Engineer: The target is a DUF1311 domain-containing protein from Paracoccus: MWHWTIALITIAAVPALAEEADYDPRFLAACLYHMEGEAARAGCIGIGAQVCLDSERTDSAQRMAGCYAAEHDDWQARQDAGLAGLREKHKAPDMLTDGLAARQVWAADLCGAYALTVTDGGETLEVAREECLMRETAHAALTLEPYVPVEREE

The starting design is an 81-residue minibinder: MTLDELLDRYEDGEVGSHVATAVRYFRRGFRAELEGFEFDPSSPASRRLVERAARFLEDFPGSDSPEARALIEELRARLAE

Co-folded model of the target and the binder:
Amino acid sequence: MWHWTIALITIAAVPALAEEADYDPRFLAACLYHMEGEAARAGCIGIGAQVCLDSERTDSAQRMAGCYAAEHDDWQARQDAGLAGLREKHKAPDMLTDGLAARQVWAADLCGAYALTVTDGGETLEVAREECLMRETAHAALTLEPYVPVEREE
Amino acid sequence: MTLDELLDRYEDGEVGSHVATAVRYFRRGFRAELEGFEFDPSSPASRRLVERAARFLEDFPGSDSPEARALIEELRARLAE
């Protein structure tokens, strides 16, 4: 008995990119566009991840964690934009960068401890951890949102 | 029927429905404004809230589904009163 194991070229990566419909950033963007004030916009946290979780393709704990990781990345980009805008005009820009770095360390430790607690170290540990990280990053991004550079019209 | 009761009907739709998700998140974001809300066609604030609901659903991905169209049409009909 023997099997052919064909070395796969990079073709496999292309189909995965074409079928990334599980996380659609338009849901979060539409939600945030229509909400006014930080409290209402905080209600949008998780909307993109939720639609991703509801997909038939999301059929494992690893893929569920991927949904939260994808929205986490979306919020991270928003946080980065707000930080960049605030740093340009802040009198102590290194304080801001250092403060967010410290917050990220805190969030990693908190979310790790939270995930172990709620899953008892089981197979959904990474799902709980990524959801926690998504929410922590979202709150930082929303705090910094007023400083995101506004594109000029005209 | 109140706006809240109308939205209940669509939020309790099938699991994984984009319309149900949109309704849930709209209600989450406008909870204070929706509490005790009764549509009053003579009130600009009342009309603005219904208009926001309609626009939110229209911008939401999947807004061309029959369920989304039905809800949007009902909201727009109330705005035409």
């Amino acid at each position: 008995m023997w099997h052919w194991t064909i070395a796969l070229i990079t073709i496999a990566a292309v189909p995965a990119l074409a079928e990334e419909a599980d996380y659609d950033p338009r849901f979060l963007a539409a939600c945030l566009y229509h909400m006014e004030g930080e409290a209402a916009r905080a209600g949008c946290i998780g909307i993109g991840a939720q639609v991703c979780l509801d997909s038939e393709r999301t059929d494992s704990a690893q893929r569920m964690a991927g949904c939260y990781a994808a929205e986490h990345d979306d919020w991270q980009a928003r946080q980065d934009a707000g930080l960049a805008g605030l740093r340009e005009k802040h009198k102590a820009p290194d304080m801001l960068t250092d403060g967010l770095a410290a917050r990220q360390v805190w969030a990693a430790d908190l979310c790790g401890a939270y995930a172990l607690t709620v899953t008892d170290g089981g197979e959904t540990l990474e799902v709980a951890r990524e959801e926690c990280l998504m929410r922590e990053t979202a709150h930082a991004a929303l705090t910094l949102e007023p400083y995101v550079p506004v594109e000029r019209e005209e | 029927m109140t706006l809240d009761e109308l939205l209940d009907r669509y939020e309790d739709g099938e699991v994984g429905s984009h319309v149900a998700t949109a309704v849930r998140y709209f209600r989450r974001g406008f909870r204070a404004e929706l509490e005790g809300f009764e549509f009053d066609p003579s009130s600009p604030a009342s009309r603005r809230l219904v208009e926001r609901a309609a626009r939110f659903l229209e911008d939401f991905p999947g807004s061309d589904s029959p369920e989304a169209r039905a809800l949007i049409e009902e909201l727009r009909a109330r705005l035409a009163e």

Where do they meet?

Analyst: Binder helix 2 lays Y25 against target C44, G46 and I47. Helix 3 sets F56 against target C31, H34 and M35, and the following loop reaches target R26 and F27. The structures are modeled, so every effect on binding is a prediction rather than a measurement.

Engineer: What is your best estimate of how Y25L with F60M affects binding?

Analyst: It weakens it, by this estimate. Y25 hydrogen-bonds to the target backbone at G46 and I47, while F60 rests on target F27 and I47. Both aromatic rings go, but the mutant has no reliable placement, so neither loss can be singled out.

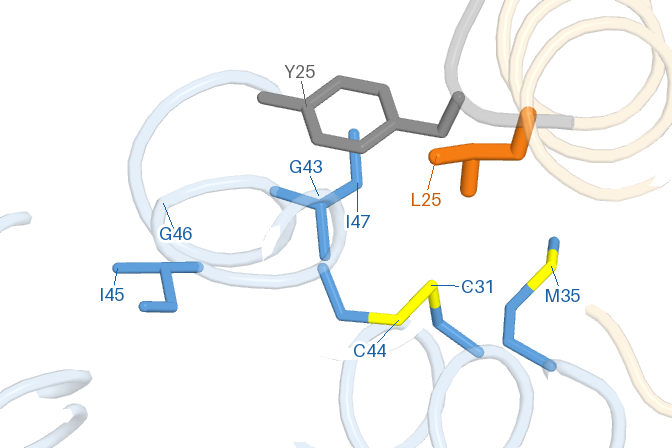
Y25L near target C44, G46 and I47, with the old side chain gray, the new one orange and target residues blue. In every panel, a dashed line is a polar contact in that particular model; some don't hold up in repeat predictions, and the text doesn't count them.

Engineer: Would you expect Y25S with D59M to loosen the binder's hold?

Analyst: Yes, the predicted hold loosens greatly. Serine is much shorter than tyrosine, and methionine is a poor substitute for D59, which hydrogen-bonds from helix 3 to target H34. Either could matter, though the new contacts are uncertain.

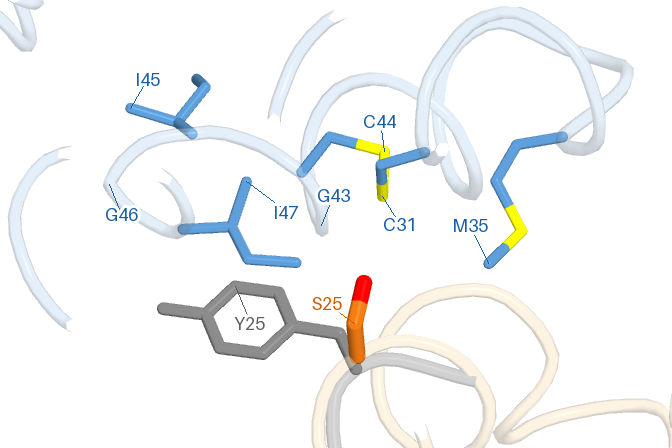
Y25S beside target C44, G46 and I47.

Engineer: Is it true that Y25V alone would leave binding unaffected?

Analyst: No, predicted binding drops. Valine still touches target I47 but loses C44, G46 and both backbone hydrogen bonds. This suggests that tyrosine's reach and hydroxyl suit this stretch of backbone.

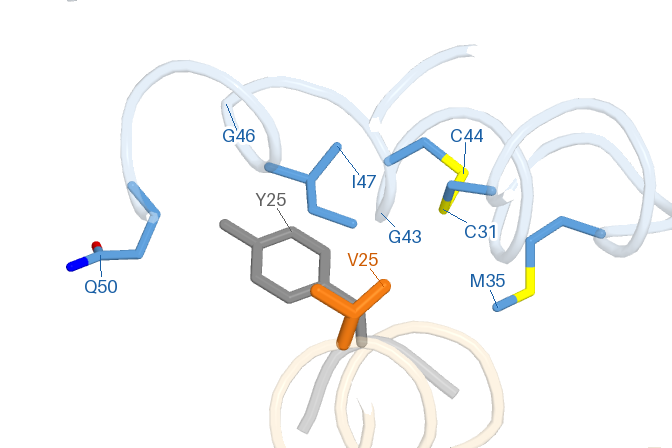
Y25V with target C44, G46 and I47.

Engineer: Does Y25W with F60N strengthen, weaken or preserve binding?

Analyst: It weakens it sharply, by this estimate, and no dependable arrangement emerges. Tryptophan may fit the tyrosine site poorly, or polar asparagine may not suit target F27 and I47. The starting design remains the current lead.

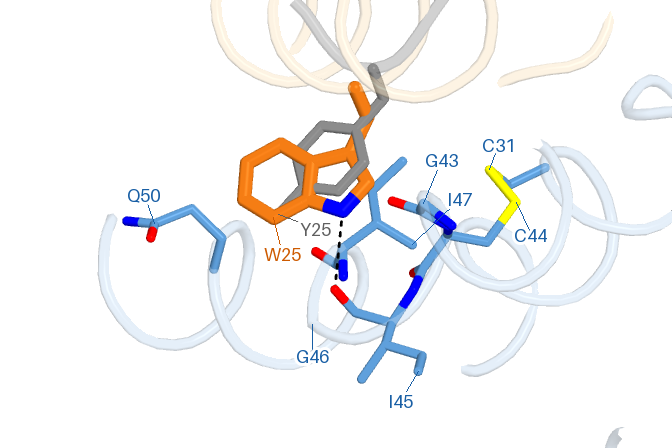
Y25W near target C44, G46 and I47.

Engineer: Would you expect R28I, in helix 2, to loosen the hold?

Analyst: No, it is predicted to tighten it, and this becomes the current lead. Isoleucine stays against target G43 without arginine's backbone hydrogen bond. Elsewhere, binder R24 gains a hydrogen bond to target Q50, while Y25 loses its bond to target I47. These trades don't clearly explain the gain.

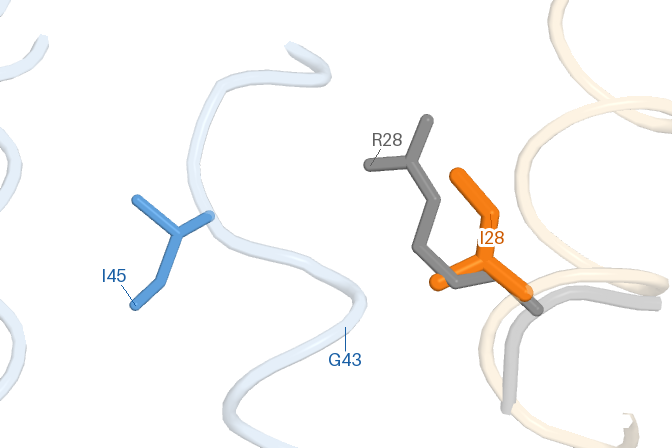
R28I beside target G43 and I45.

Engineer: Would reversing that with I28R, while adding F30N, leave binding unaffected?

Analyst: No, predicted binding rises, making this the current lead. In helix 2, F30 lay against target M35, whereas N30 only grazes M35 and A40. The restored R28 sits near the like charge of target R135. Binder F26 picks up target M35 and F56 adds A30, while T21 leaves target I47 and R24 loses its bond to Q50. Only F30N now differs from the start, so it accounts for the net gain, perhaps by letting its neighbors settle closer.

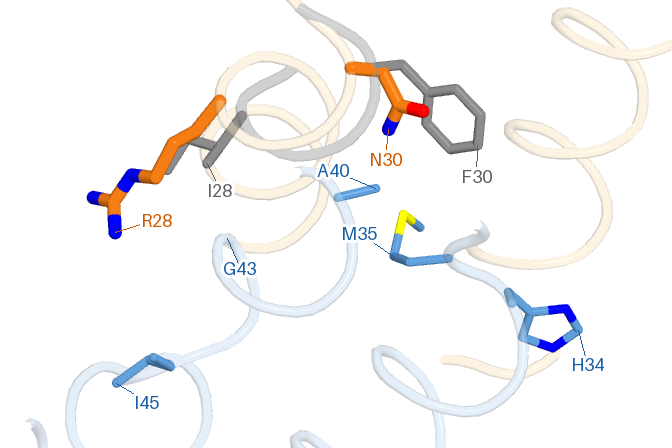
I28R and F30N with target M35, A40 and G43.

Engineer: What is your estimate for F56W?

Analyst: Predicted binding weakens. Tryptophan keeps phenylalanine's contacts with target A30, C31, H34 and M35, and adds I47. The contacts don't explain the loss, although the larger ring may fit less comfortably.

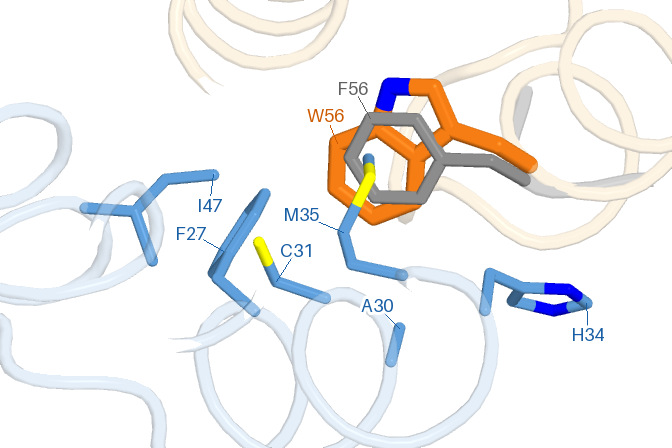
F56W among target A30, C31, H34, M35 and I47.

Engineer: Would N30S with D59S loosen the hold?

Analyst: Yes, the modeled hold loosens considerably. S30 still brushes target M35 but no longer A40. S59 keeps the hydrogen bond to target H34 yet loses the packing against it. That bond alone may be insufficient, but the two mutations' effects can't be separated.

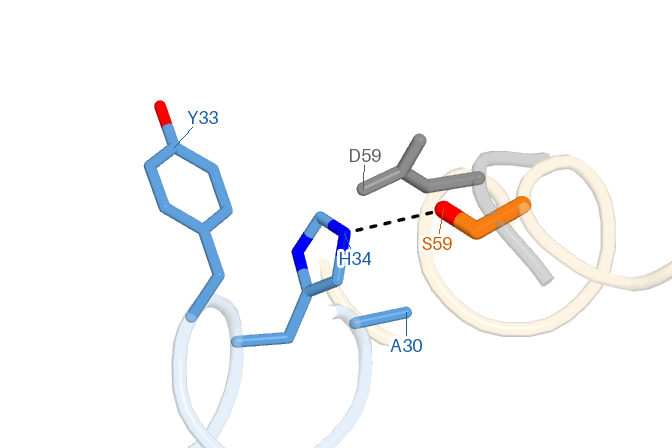
D59S near target A30, Y33 and H34.

Engineer: Is it true that P61Q, in the loop, would make no difference?

Analyst: No, predicted binding drops steeply. Proline nestles against target R26 and F27, while glutamine finds no lasting contact. Proline's rigid ring probably supplies both a nonpolar surface and a useful loop shape.

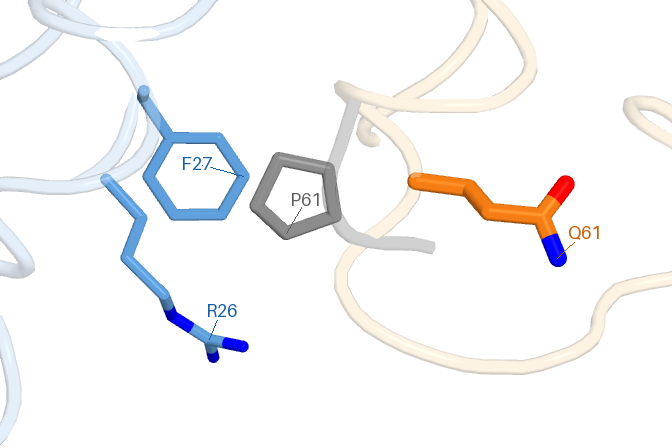
P61Q beside target R26 and F27.

Engineer: Does G29L with F56Y strengthen, weaken or preserve binding?

Analyst: It weakens it greatly, by this estimate. In helix 2, G29 skimmed target A39, A40 and G43, and leucine now presses on M35 and G43. Y56 keeps target H34 and M35 but loses A30 and C31. Binder Y25 regains its bond to target I47, but F26 leaves target M35 and R52 loses its salt bridge to target E36. Leucine's bulk or the added hydroxyl may shift the interface.

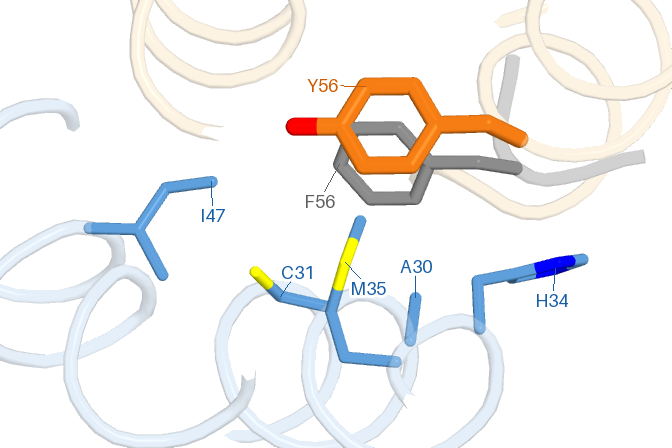
F56Y with target A30, C31, H34 and M35.

Engineer: Would you expect R55H with F56M to loosen the hold?

Analyst: Yes, the prediction is a far looser hold. Position 55, in helix 3, hardly reaches target H34 with either residue. M56 retains target C31, H34 and M35 but loses A30. Losing the flat ring is a plausible cause, though it isn't isolated here.

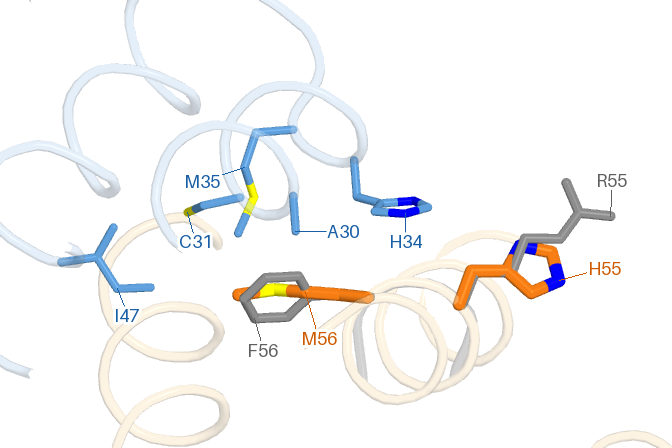
F56M and R55H near target A30, C31, H34 and M35.

Engineer: Would R24Q with R52A leave binding unaffected?

Analyst: No, computed binding drops. R24, in helix 2, only grazed target Q50, whereas R52, in helix 3, formed a salt bridge with target E36. Neither replacement holds a contact, and the lost charge pair seems the likelier cause.

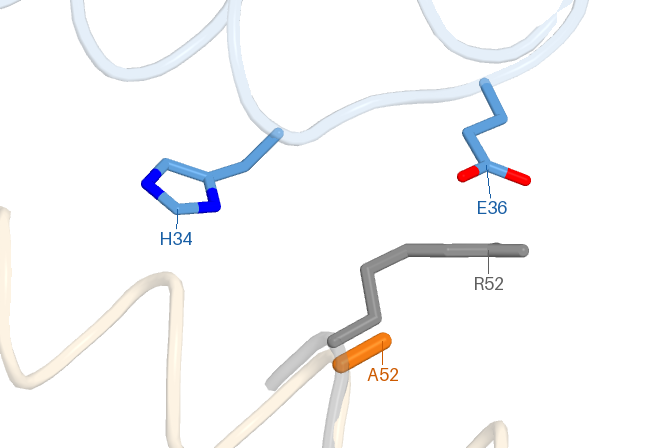
R52A near target H34 and E36.

Engineer: What is your best estimate for G29S with F60V?

Analyst: Binding strengthens, by this estimate, and both mutations enter the current lead. Where glycine made only glancing contact, serine fits against target M35 and A40 and hydrogen-bonds to the A40 backbone. V60 keeps target F27 but gives up I47. The new hydrogen bond could explain the gain, though valine may contribute too.

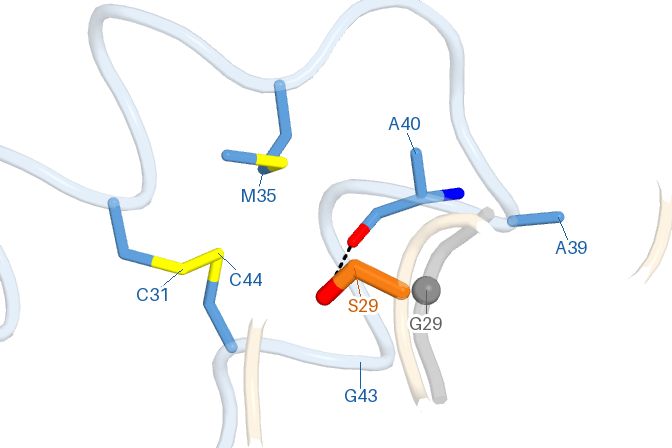
G29S beside target M35, A39, A40 and G43.

Engineer: Would H18M with F56Q loosen the hold?

Analyst: Yes, it is predicted to loosen severely. H18, in helix 2, lay against target F27 and V51, and F56 covered target A30, C31, H34 and M35. The mutant can't be placed reliably, but polar glutamine plausibly suits that largely nonpolar patch poorly.

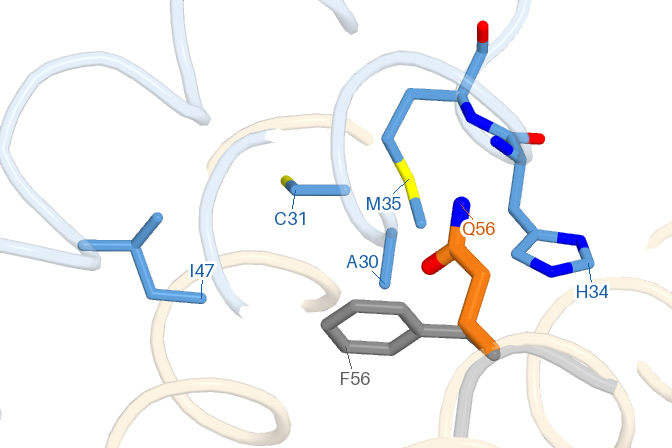
F56Q laid onto the earlier design's pose, with target A30, C31, H34 and M35.

Engineer: Is it true that F26M with R52Y would leave binding unaffected?

Analyst: No, expected binding falls a long way. Helix 2 loses the ring that met target M35, and tyrosine can't replace arginine's charge opposite target E36. With no trustworthy arrangement for the mutant, both explanations remain tentative.

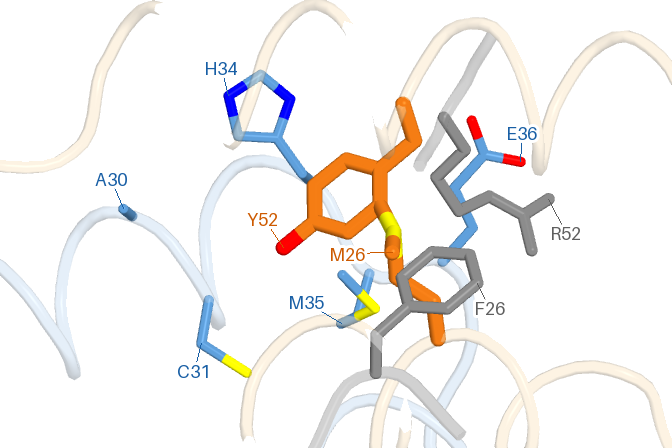
R52Y and F26M laid onto the earlier design's pose, with target M35 and E36.

Engineer: Does R55L with D59E strengthen, weaken or preserve binding?

Analyst: It roughly preserves it, by this estimate, so the current lead stays. L55, like arginine, only brushes target H34. E59 keeps the hydrogen bond and packing with H34 and also reaches target A30, suggesting that either acidic side chain can serve.

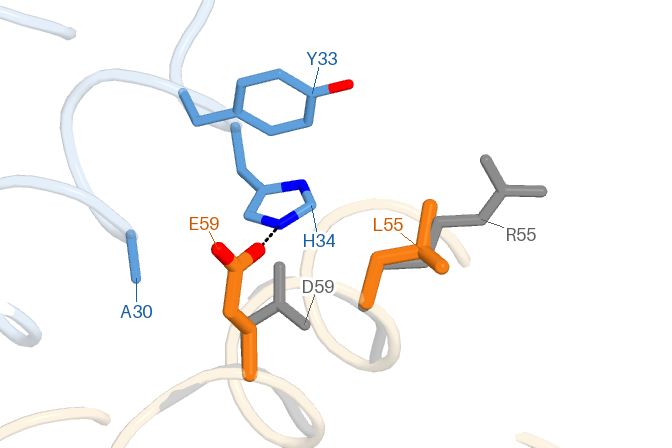
D59E and R55L near target A30, Y33 and H34.

Engineer: Which design comes out best overall?

Analyst: The one carrying G29S, F30N and F60V, which is predicted to bind far better than the start, with a confidently modeled interface: MTLDELLDRYEDGEVGSHVATAVRYFRRSNRAELEGFEFDPSSPASRRLVERAARFLEDVPGSDSPEARALIEELRARLAE

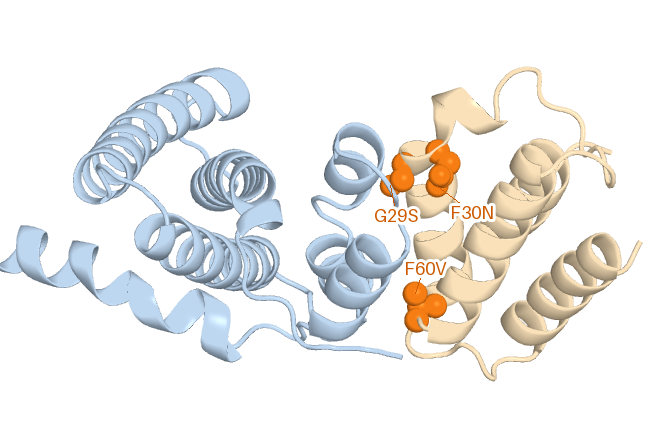
The whole final complex, with the target pale blue, the binder pale orange and the side chains changed by G29S, F30N and F60V as orange spheres.

Engineer: What does this target want from a binder?

Analyst: The predictions favor tyrosine at binder position 25, lying along target C44, G46, I47 and Q50 and bonding to the G46 backbone. They also favor phenylalanine at 56 over target A30, C31, H34 and M35, and proline at 61 against target R26 and F27. Single mutations support all three, and asparagine is preferred to phenylalanine at 30.

With less certainty, because the evidence comes from paired mutations, they favor arginine at 52 opposite target E36, an acidic residue at 59 beside target H34, phenylalanine at 26 on target M35, and a small hydrogen-bonding serine at 29 together with valine at 60. In the best model, binder H18 also meets target F27 and V51, T21 bonds to target D54, and R28 bonds to the target backbone at G43 and I45.

The predictions argue against shortening Y25, replacing P61, removing the charge at 52, or exchanging F56, even for a larger ring that touches more of the target.